Side-chain replacements in a minibinder against a YCII-related protein

Our target was a YCII-related domain-containing protein from Chlorellaceae.

Target sequence: MQASAASGNTYHVLQYKFVPDMETKRAPVRQAHLDYLKNLADEKKLAMGGALVEPLDSSLLIFRNISKEEVEKIAVEDPYTKGDLVAEWTVRRYMRVVGDAE

Starting binder sequence: QNEKYSEKFIQLVIDMIVKKSKRIIKLKKELKEAEKKGDKGKEKAKELKAEIESSINLFRQYLSLLIEALKANA

Co-folded model of the target and the binder:
């Protein structure tokens, strides 16, 4: 029995490392990416998503109640990934101890 | 689904592998052109080398994912 005792939810973190000059290069696909994330949030799969800035070099996306396989699919299908803007991505299981991420 | 990975997803991973292979070839050609420019091309060459390394890493990651998917579905 694995303890997700705080909420009963399971979480995975998807991290992107972006290519250099991401702020300029993302311009043609940025809206498609935002729409993609909004849909995942509307489906209650994406709990929190954002980019690390100053500099804009990475992203951290927290998913809930979906498998590692599904998060990997989300990463591969992301307009940023398809657009060659993602230099590397990783998916890891995440234990939420505190915070309101529903 | 009961299956680990759908055929649609496997095809997508294959497509990404092919795309990255073509991207790596293109970037290597661009690197040669930047290197011909000497000091004028130095910053571009540095950026291209980093992008080639990242593309190779992603290519390997997609290949590993493909192998994992095929084994899971076997």
């Amino acid at each position: 029995m694995q303890a997700s005792a705080a909420s009963g939810n399971t979480y995975h973190v998807l991290q992107y490392k972006f290519v250099p000059d991401m702020e300029t290069k993302r311009a043609p696909v940025r809206q498609a990416h935002l729409d993609y994330l909004k849909n995942l949030a509307d489906e209650k799969k994406l709990a929190m998503g954002g980019a690390l800035v100053e500099p804009l070099d990475s992203s951290l996306l927290i998913f809930r109640n979906i498998s590692k396989e599904e998060v990997e699919k989300i990463a591969v299908e992301d307009p940023y990934t398809k657009g060659d803007l993602v230099a590397e991505w990783t998916v890891r299981r995440y234990m939420r101890v505190v915070g309101d991420a529903e | 689904q009961n299956e680990k990975y759908s055929e649609k997803f496997i095809q997508l991973v294959i497509d990404m592998i092919v795309k990255k292979s073509k991207r790596i070839i293109k970037l290597k050609k661009e690197l040669k052109e930047a290197e011909k420019k000497g000091d004028k091309g130095k910053e571009k060459a540095k950026e291209l080398k980093a992008e080639i390394e990242s593309s190779i890493n992603l290519f390997r990651q997609y290949l590993s994912l493909l192998i994992e998917a095929l084994k899971a579905n076997a």

Every structure and outcome here was computed, and none was measured at the bench.

We began with Q1S+S54I, a large predicted improvement on the starting design. Binder position 1 had no steady contact either way, while Ile54, on the second helix, lay against the target's Ala87 as serine had. A larger nonpolar side chain plausibly suited that alanine, but the binder also shifted, and neither replacement was tested alone. The pair became the baseline.

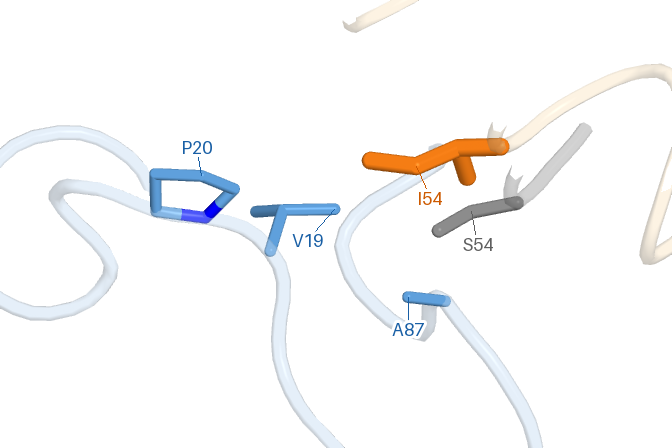
S54I beside target Val19, Pro20 and Ala87, with the old side chain gray, the new one orange and target residues blue. Dashes in these pictures mark polar contacts in a single prediction; the description keeps to bonds found in a majority of the models.

After N57R+L65P, the binder was predicted to hold far more loosely. Its Asn57 had lacked a steady partner, whereas Leu65 had rested on the target's Trp89. The variant could not be placed reliably, perhaps because proline, which cannot donate a backbone hydrogen bond, disrupted the second helix.

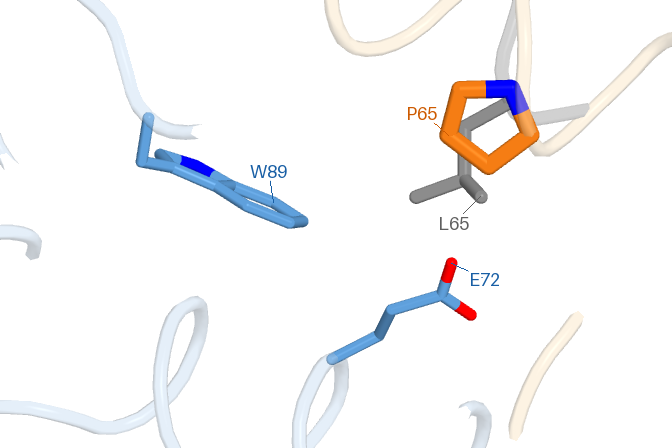
L65P, overlaid on the earlier pose, with target Glu72 and Trp89.

Introduced into the baseline, F9R was a major setback for predicted binding. Phe9, on the binder's first helix, had nestled against the target's Glu69, Glu72 and Lys73; with arginine, no dependable pose emerged. Those glutamates might seem to invite a positive charge, but the ring was probably using the nonpolar stems of all three side chains.

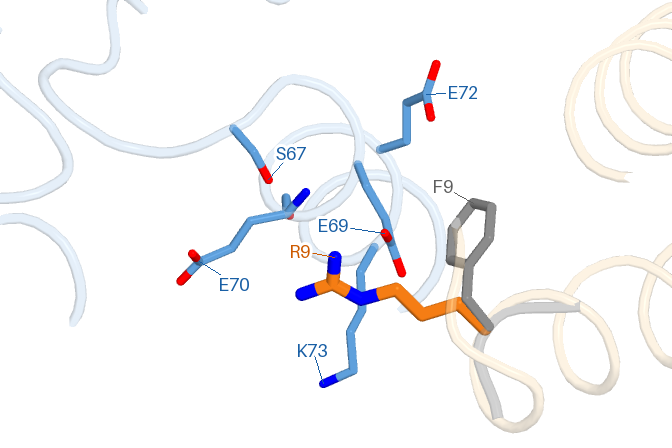
F9R, overlaid on the earlier pose, with target Glu69, Glu72 and Lys73.

With F9Y+Q61L, predicted binding went down. The binder's Tyr9 kept target Lys73 but traded both glutamates for Val76. Its Leu61 still touched target Trp89, without the hydrogen bond glutamine had made to that residue's backbone. Either the altered ring contacts or the missing bond could have mattered.

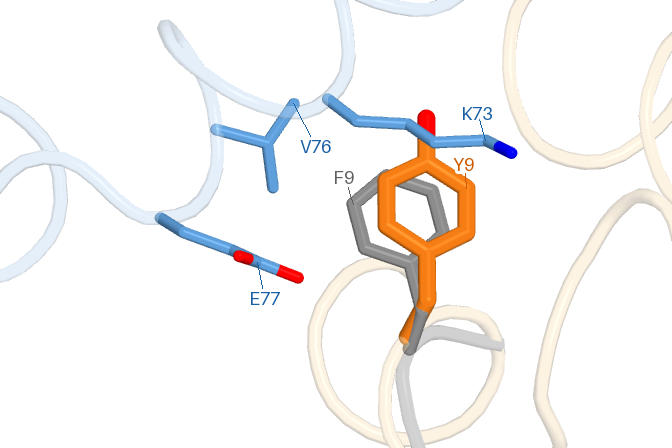
F9Y with target Lys73, Val76 and Glu77, the old binder overlaid on the new pose.

Against this target, M16Q+Q61Y was computed to be strongly unfavorable. The binder's Met16 had leaned on target Val76, which Gln16 only grazed, while Tyr61 kept contact with target Trp89 but lost the backbone hydrogen bond. A polar amide was probably poor company for valine, though this round did not separate the replacements.

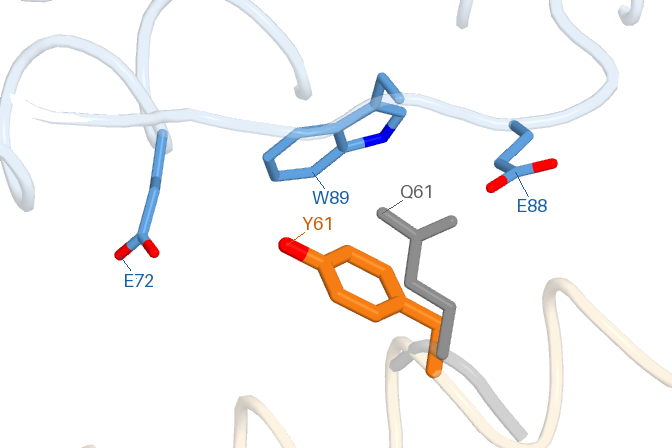
Q61Y with target Glu72, Glu88 and Trp89.

Next came K19R+Q61F, a predicted improvement on the baseline. The binder's Lys19 had held no steady contact, but Arg19 formed a salt bridge with target Asp84 and a hydrogen bond to the backbone of target Lys82. Phe61 stayed against the target's Trp89 and gave up glutamine's hydrogen bond. Arginine's several donors, the meeting of two aromatic rings, or both may have outweighed that loss. Both replacements were carried forward.

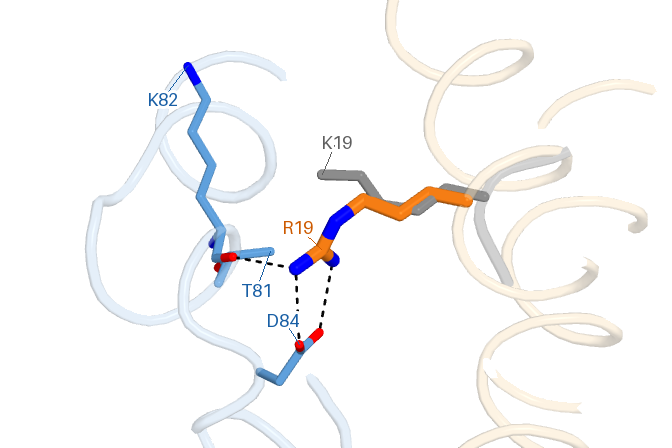
K19R with target Thr81, Lys82 and Asp84.

After K8E+Y62F, the binder was expected to bind much more weakly. Its Glu8 turned a like-charge encounter with target Lys73 into a salt bridge, albeit near the target's negative Glu77. Phe62 remained on target Trp89 but lost the hydrogen bond tyrosine had made there, suggesting that removing the hydroxyl was costly.

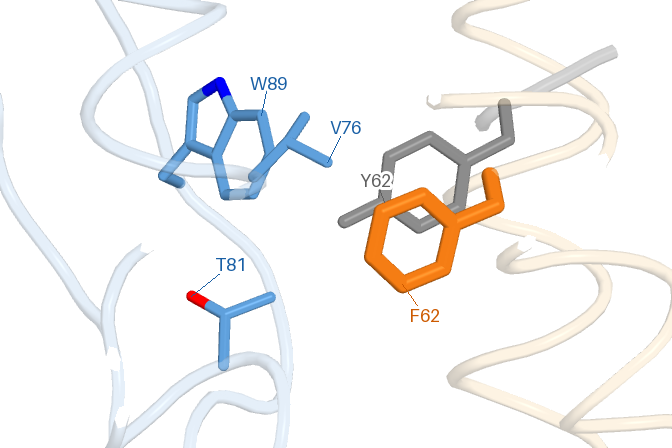
Y62F with target Val76, Thr81 and Trp89.

In the following round, R23Y+L58M was a setback for modelled binding. The binder's Arg23 had formed a salt bridge with target Asp84, whereas Tyr23 found no lasting partner. Met58 kept target Ala87 and also reached Asp84, but a neutral side chain was probably no substitute for the lost charge pair.

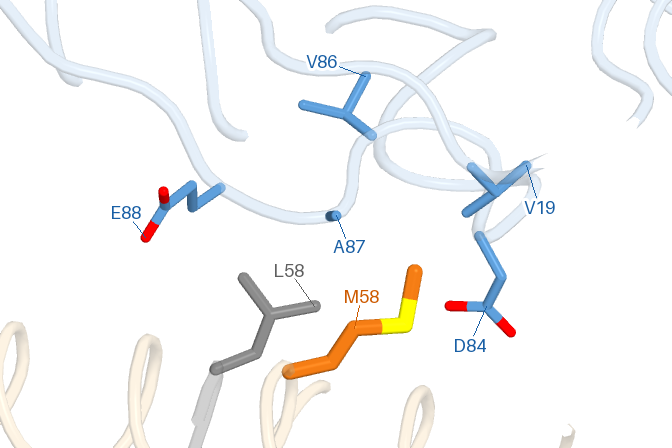
L58M with target Val19, Asp84, Val86, Ala87 and Glu88.

With K8A+F61I, predicted binding fell sharply. The binder's Ala8 shed the like charge beside target Lys73, but also the contact lysine had made with it. Ile61 touched the target's Glu88 as well as Trp89, yet a branched side chain may have matched tryptophan less well than a flat ring did.

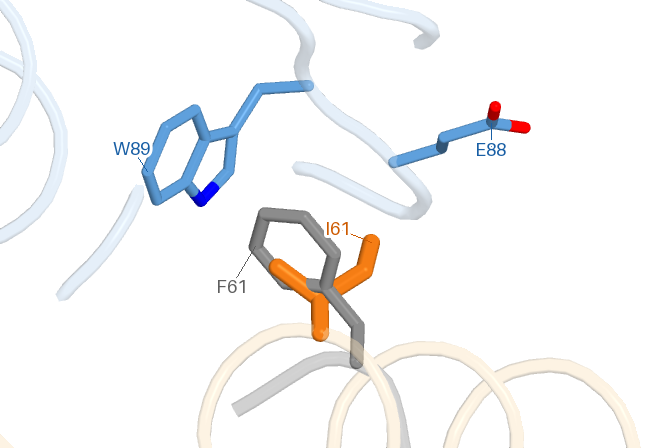
F61I with target Glu88 and Trp89.

The pair K8D+F9K was highly unfavorable in the prediction. No reliable arrangement emerged, so there were no new contacts to read. The binder's Asp8 could in principle have complemented target Lys73, but Lys9 echoed the earlier arginine by putting a charge where a nonpolar ring had sat.

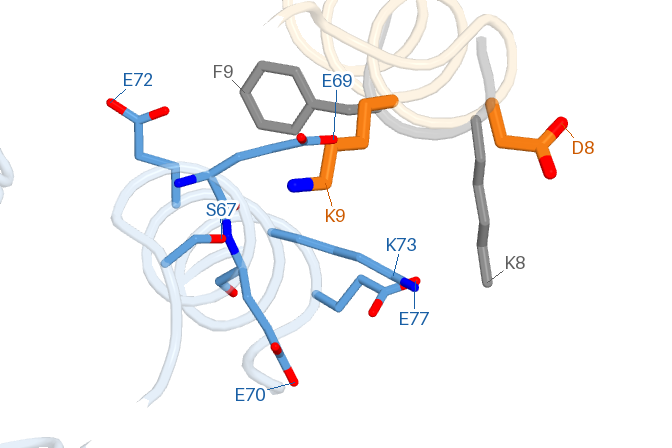
K8D+F9K, overlaid on the earlier pose, with target Glu69, Glu72, Lys73 and Glu77.

Then came I54A+L58F, a large computed regression from the baseline. Shortened to alanine, binder position 54 lost touch with target Ala87. Phe58 spread across the target's Val19, Asp84, Val86 and Ala87, while binder Tyr62 lost its packing against target Trp89. The added bulk may have unsettled neighboring contacts, although the lost isoleucine could equally have been responsible.

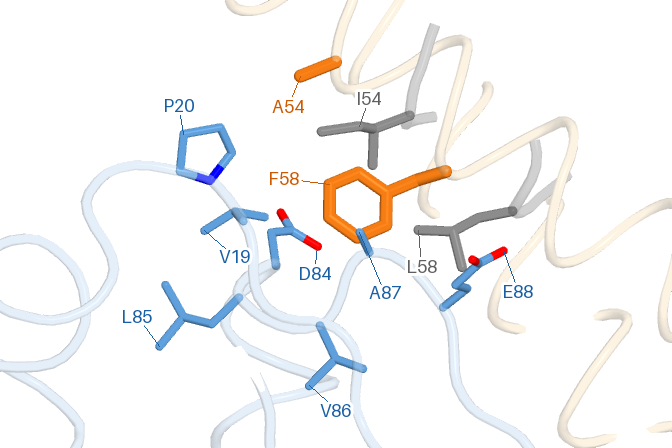
I54A+L58F with target Val19, Pro20, Asp84, Val86 and Ala87.

After K8E alone, the binder was predicted to hold more tightly. Where its Lys8 had faced the target's equally positive Lys73, Glu8 made a salt bridge, apparently worth more than any repulsion from target Glu77. Glu8 joined the baseline. This also pointed to Y62F as the damaging half of the earlier K8E+Y62F pair.

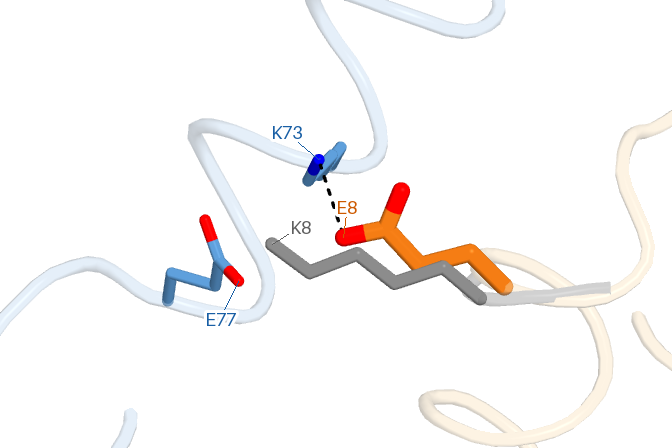
K8E with target Lys73 and Glu77.

Introduced into this new baseline, S6R+L12V was a severe setback for predicted binding. Ser6, in the binder's opening loop, had hydrogen-bonded to target Glu69 through both backbone and side chain, and Arg6 kept neither bond. Val12 touched target Val76 instead of Lys73 and Glu77, and the whole binder shifted. Either replacement could have loosened this end of the interface.

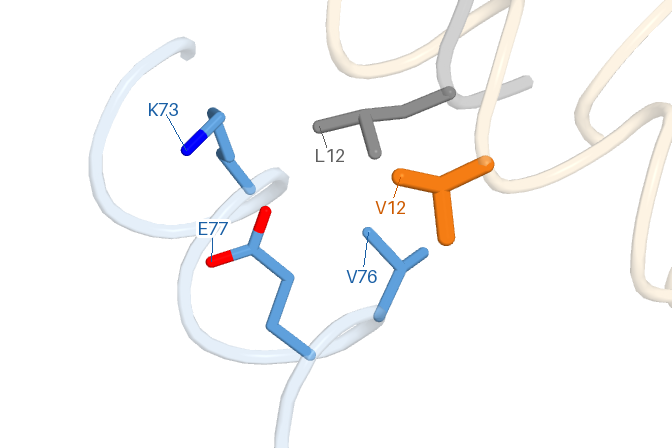
L12V with target Lys73, Val76 and Glu77.

With F9M, predicted binding stayed about where it was. The binder's Met9 covered target Glu69, Glu72 and Lys73 just as phenylalanine had, suggesting that nonpolar bulk mattered here more than aromaticity. The baseline kept Phe9.

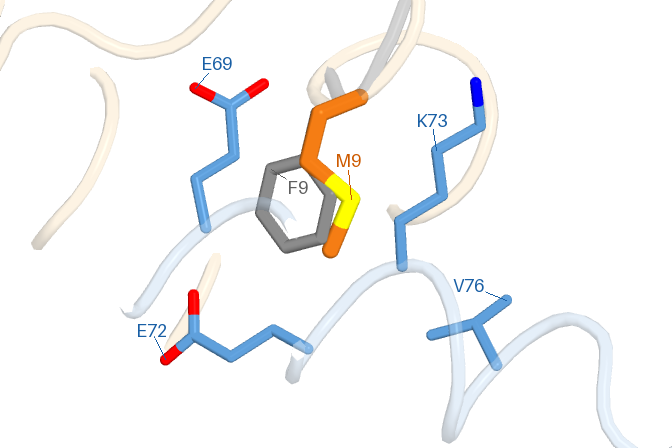
F9M with target Glu69, Glu72, Lys73 and Val76.

For this target, F9H+R19K was modelled as very unfavorable. The binder's His9 gained a hydrogen bond to target Glu72 but lost Lys73, and Lys19 gave up arginine's links to target Lys82 and Asp84. A more polar ring and the loss of those links could both have contributed.

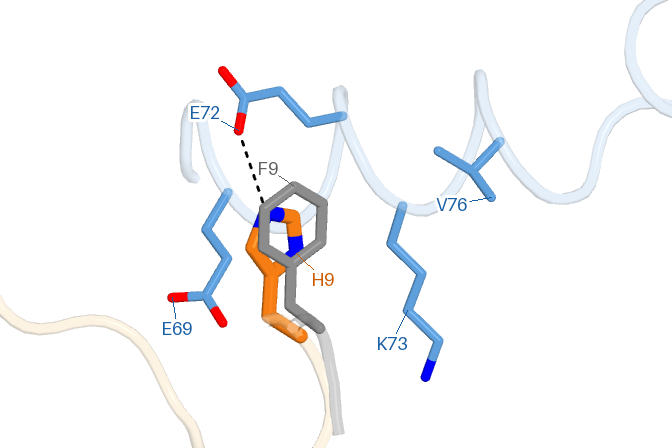
F9H with target Glu69, Glu72, Lys73 and Val76.

The next replacement, K4H, brought essentially no predicted change from the baseline. Lysine and histidine alike only brushed target Glu69 from the binder's loop, so there was presumably little to gain or lose. Lys4 stayed.

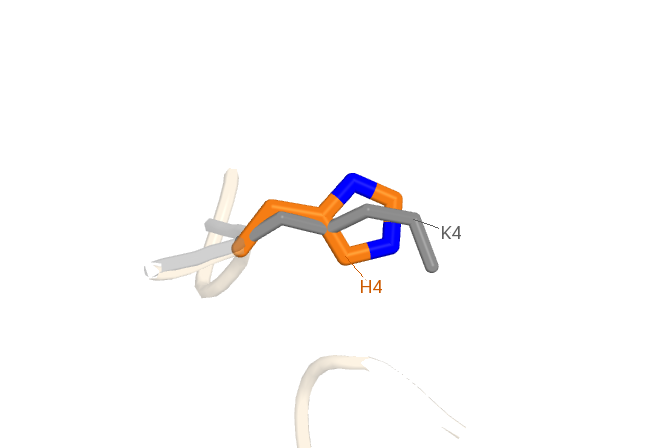
K4H, with no target residue near enough to be drawn.

After F9V+R23P, the binder was expected to hold far less tightly. Its smaller Val9 kept target Glu69 and Lys73 but no longer reached Glu72. Pro23 lost the salt bridge to target Asp84 and may also have distorted the binder's first helix.

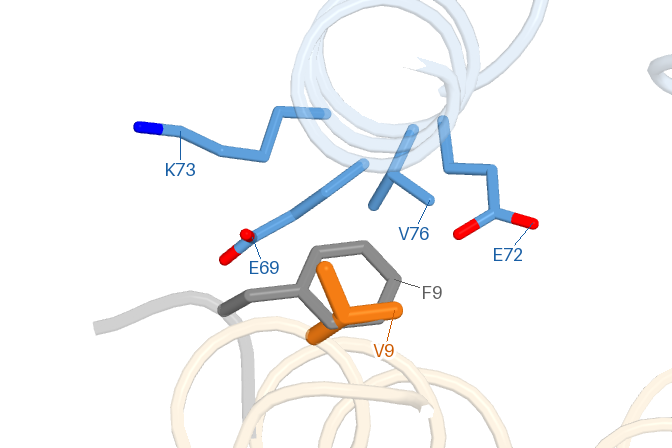
F9V with target Glu69, Glu72, Lys73 and Val76.

Placed in the baseline, K4L+L12I set predicted binding back. Binder position 4 still only skimmed target Glu69, while Ile12 kept target Lys73 but exchanged Glu77 for Val76. Position 12 seemed the likelier cause, since isoleucine, like the earlier valine, branches next to the backbone and suits a helix less well than leucine.

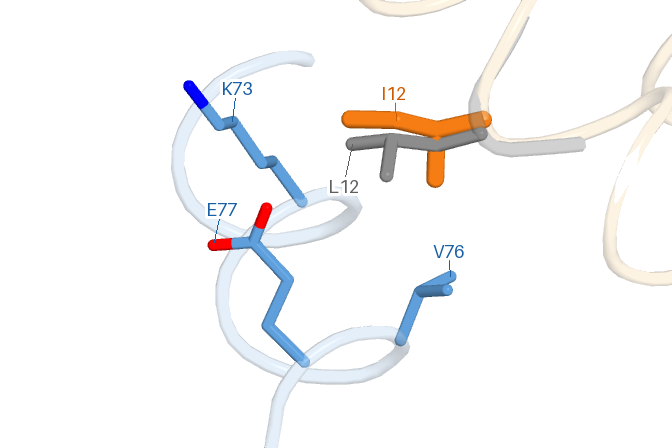
L12I with target Lys73, Val76 and Glu77.

With L58V, computed binding declined. Val58 still touched target Ala87, but the binder's Met16, Ile54 and Tyr62 lost their packing against target Val76, Ala87 and Trp89, respectively, and other contacts formed instead. The methionine and phenylalanine variants had lost that Tyr62 contact too, so leucine's shape probably helped seat its neighbors.

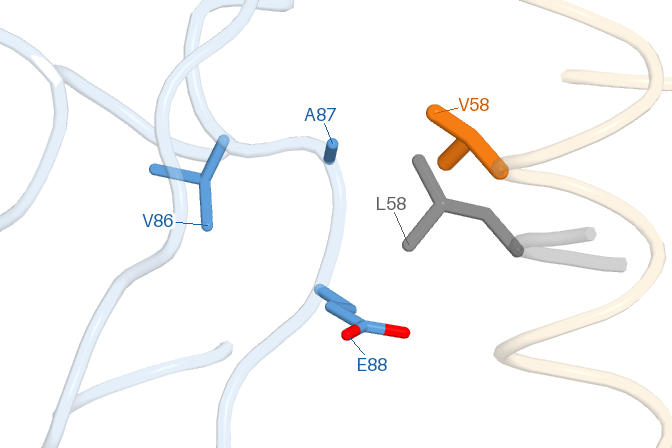
L58V with target Val86, Ala87 and Glu88.

The best design overall therefore carried Q1S+K8E+K19R+S54I+Q61F. It was predicted to bind far better than the starting design, through a confidently modelled interface.

Final binder sequence: SNEKYSEEFIQLVIDMIVRKSKRIIKLKKELKEAEKKGDKGKEKAKELKAEIEISINLFRFYLSLLIEALKANA

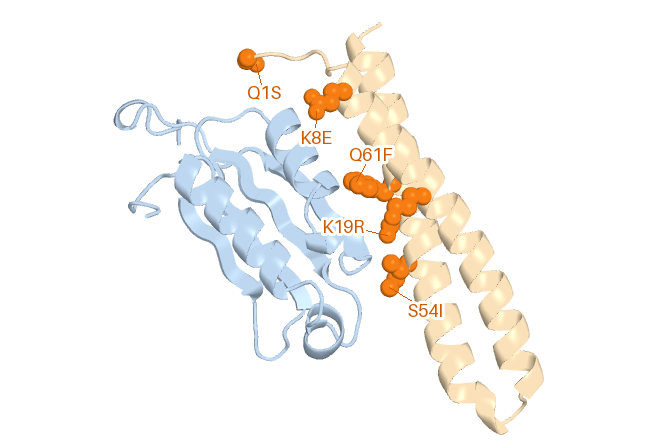
The whole final complex, with the target pale blue, the binder pale orange and side chains that differ from the start as orange spheres.

So what did this target want from a binder? Along its helical stretch from Glu69 to Glu77, the predictions favored sizable nonpolar side chains despite all the charge: phenylalanine or methionine at binder position 9, leucine at 12, and methionine at 16 against target Val76. Beside them, the binder's Tyr5 and Ser6 supplied hydrogen bonds, and Glu8 paired with target Lys73. Around the target's Asp84, the predictions favored positive charge, provided by binder Arg19, Lys20 and Arg23.

On the binder's second helix, they favored Ile54 and Leu58 against target Ala87, with Phe61, Tyr62 and Leu65 gathered around target Trp89 and the tyrosine's hydroxyl intact. Several of these preferences rested only on paired replacements. With that caution, the predictions argued against charged, polar or small residues at binder position 9, branching next to the backbone at 12, reshaping Leu58, giving up salt bridges to the target's Asp84, and proline in either helix.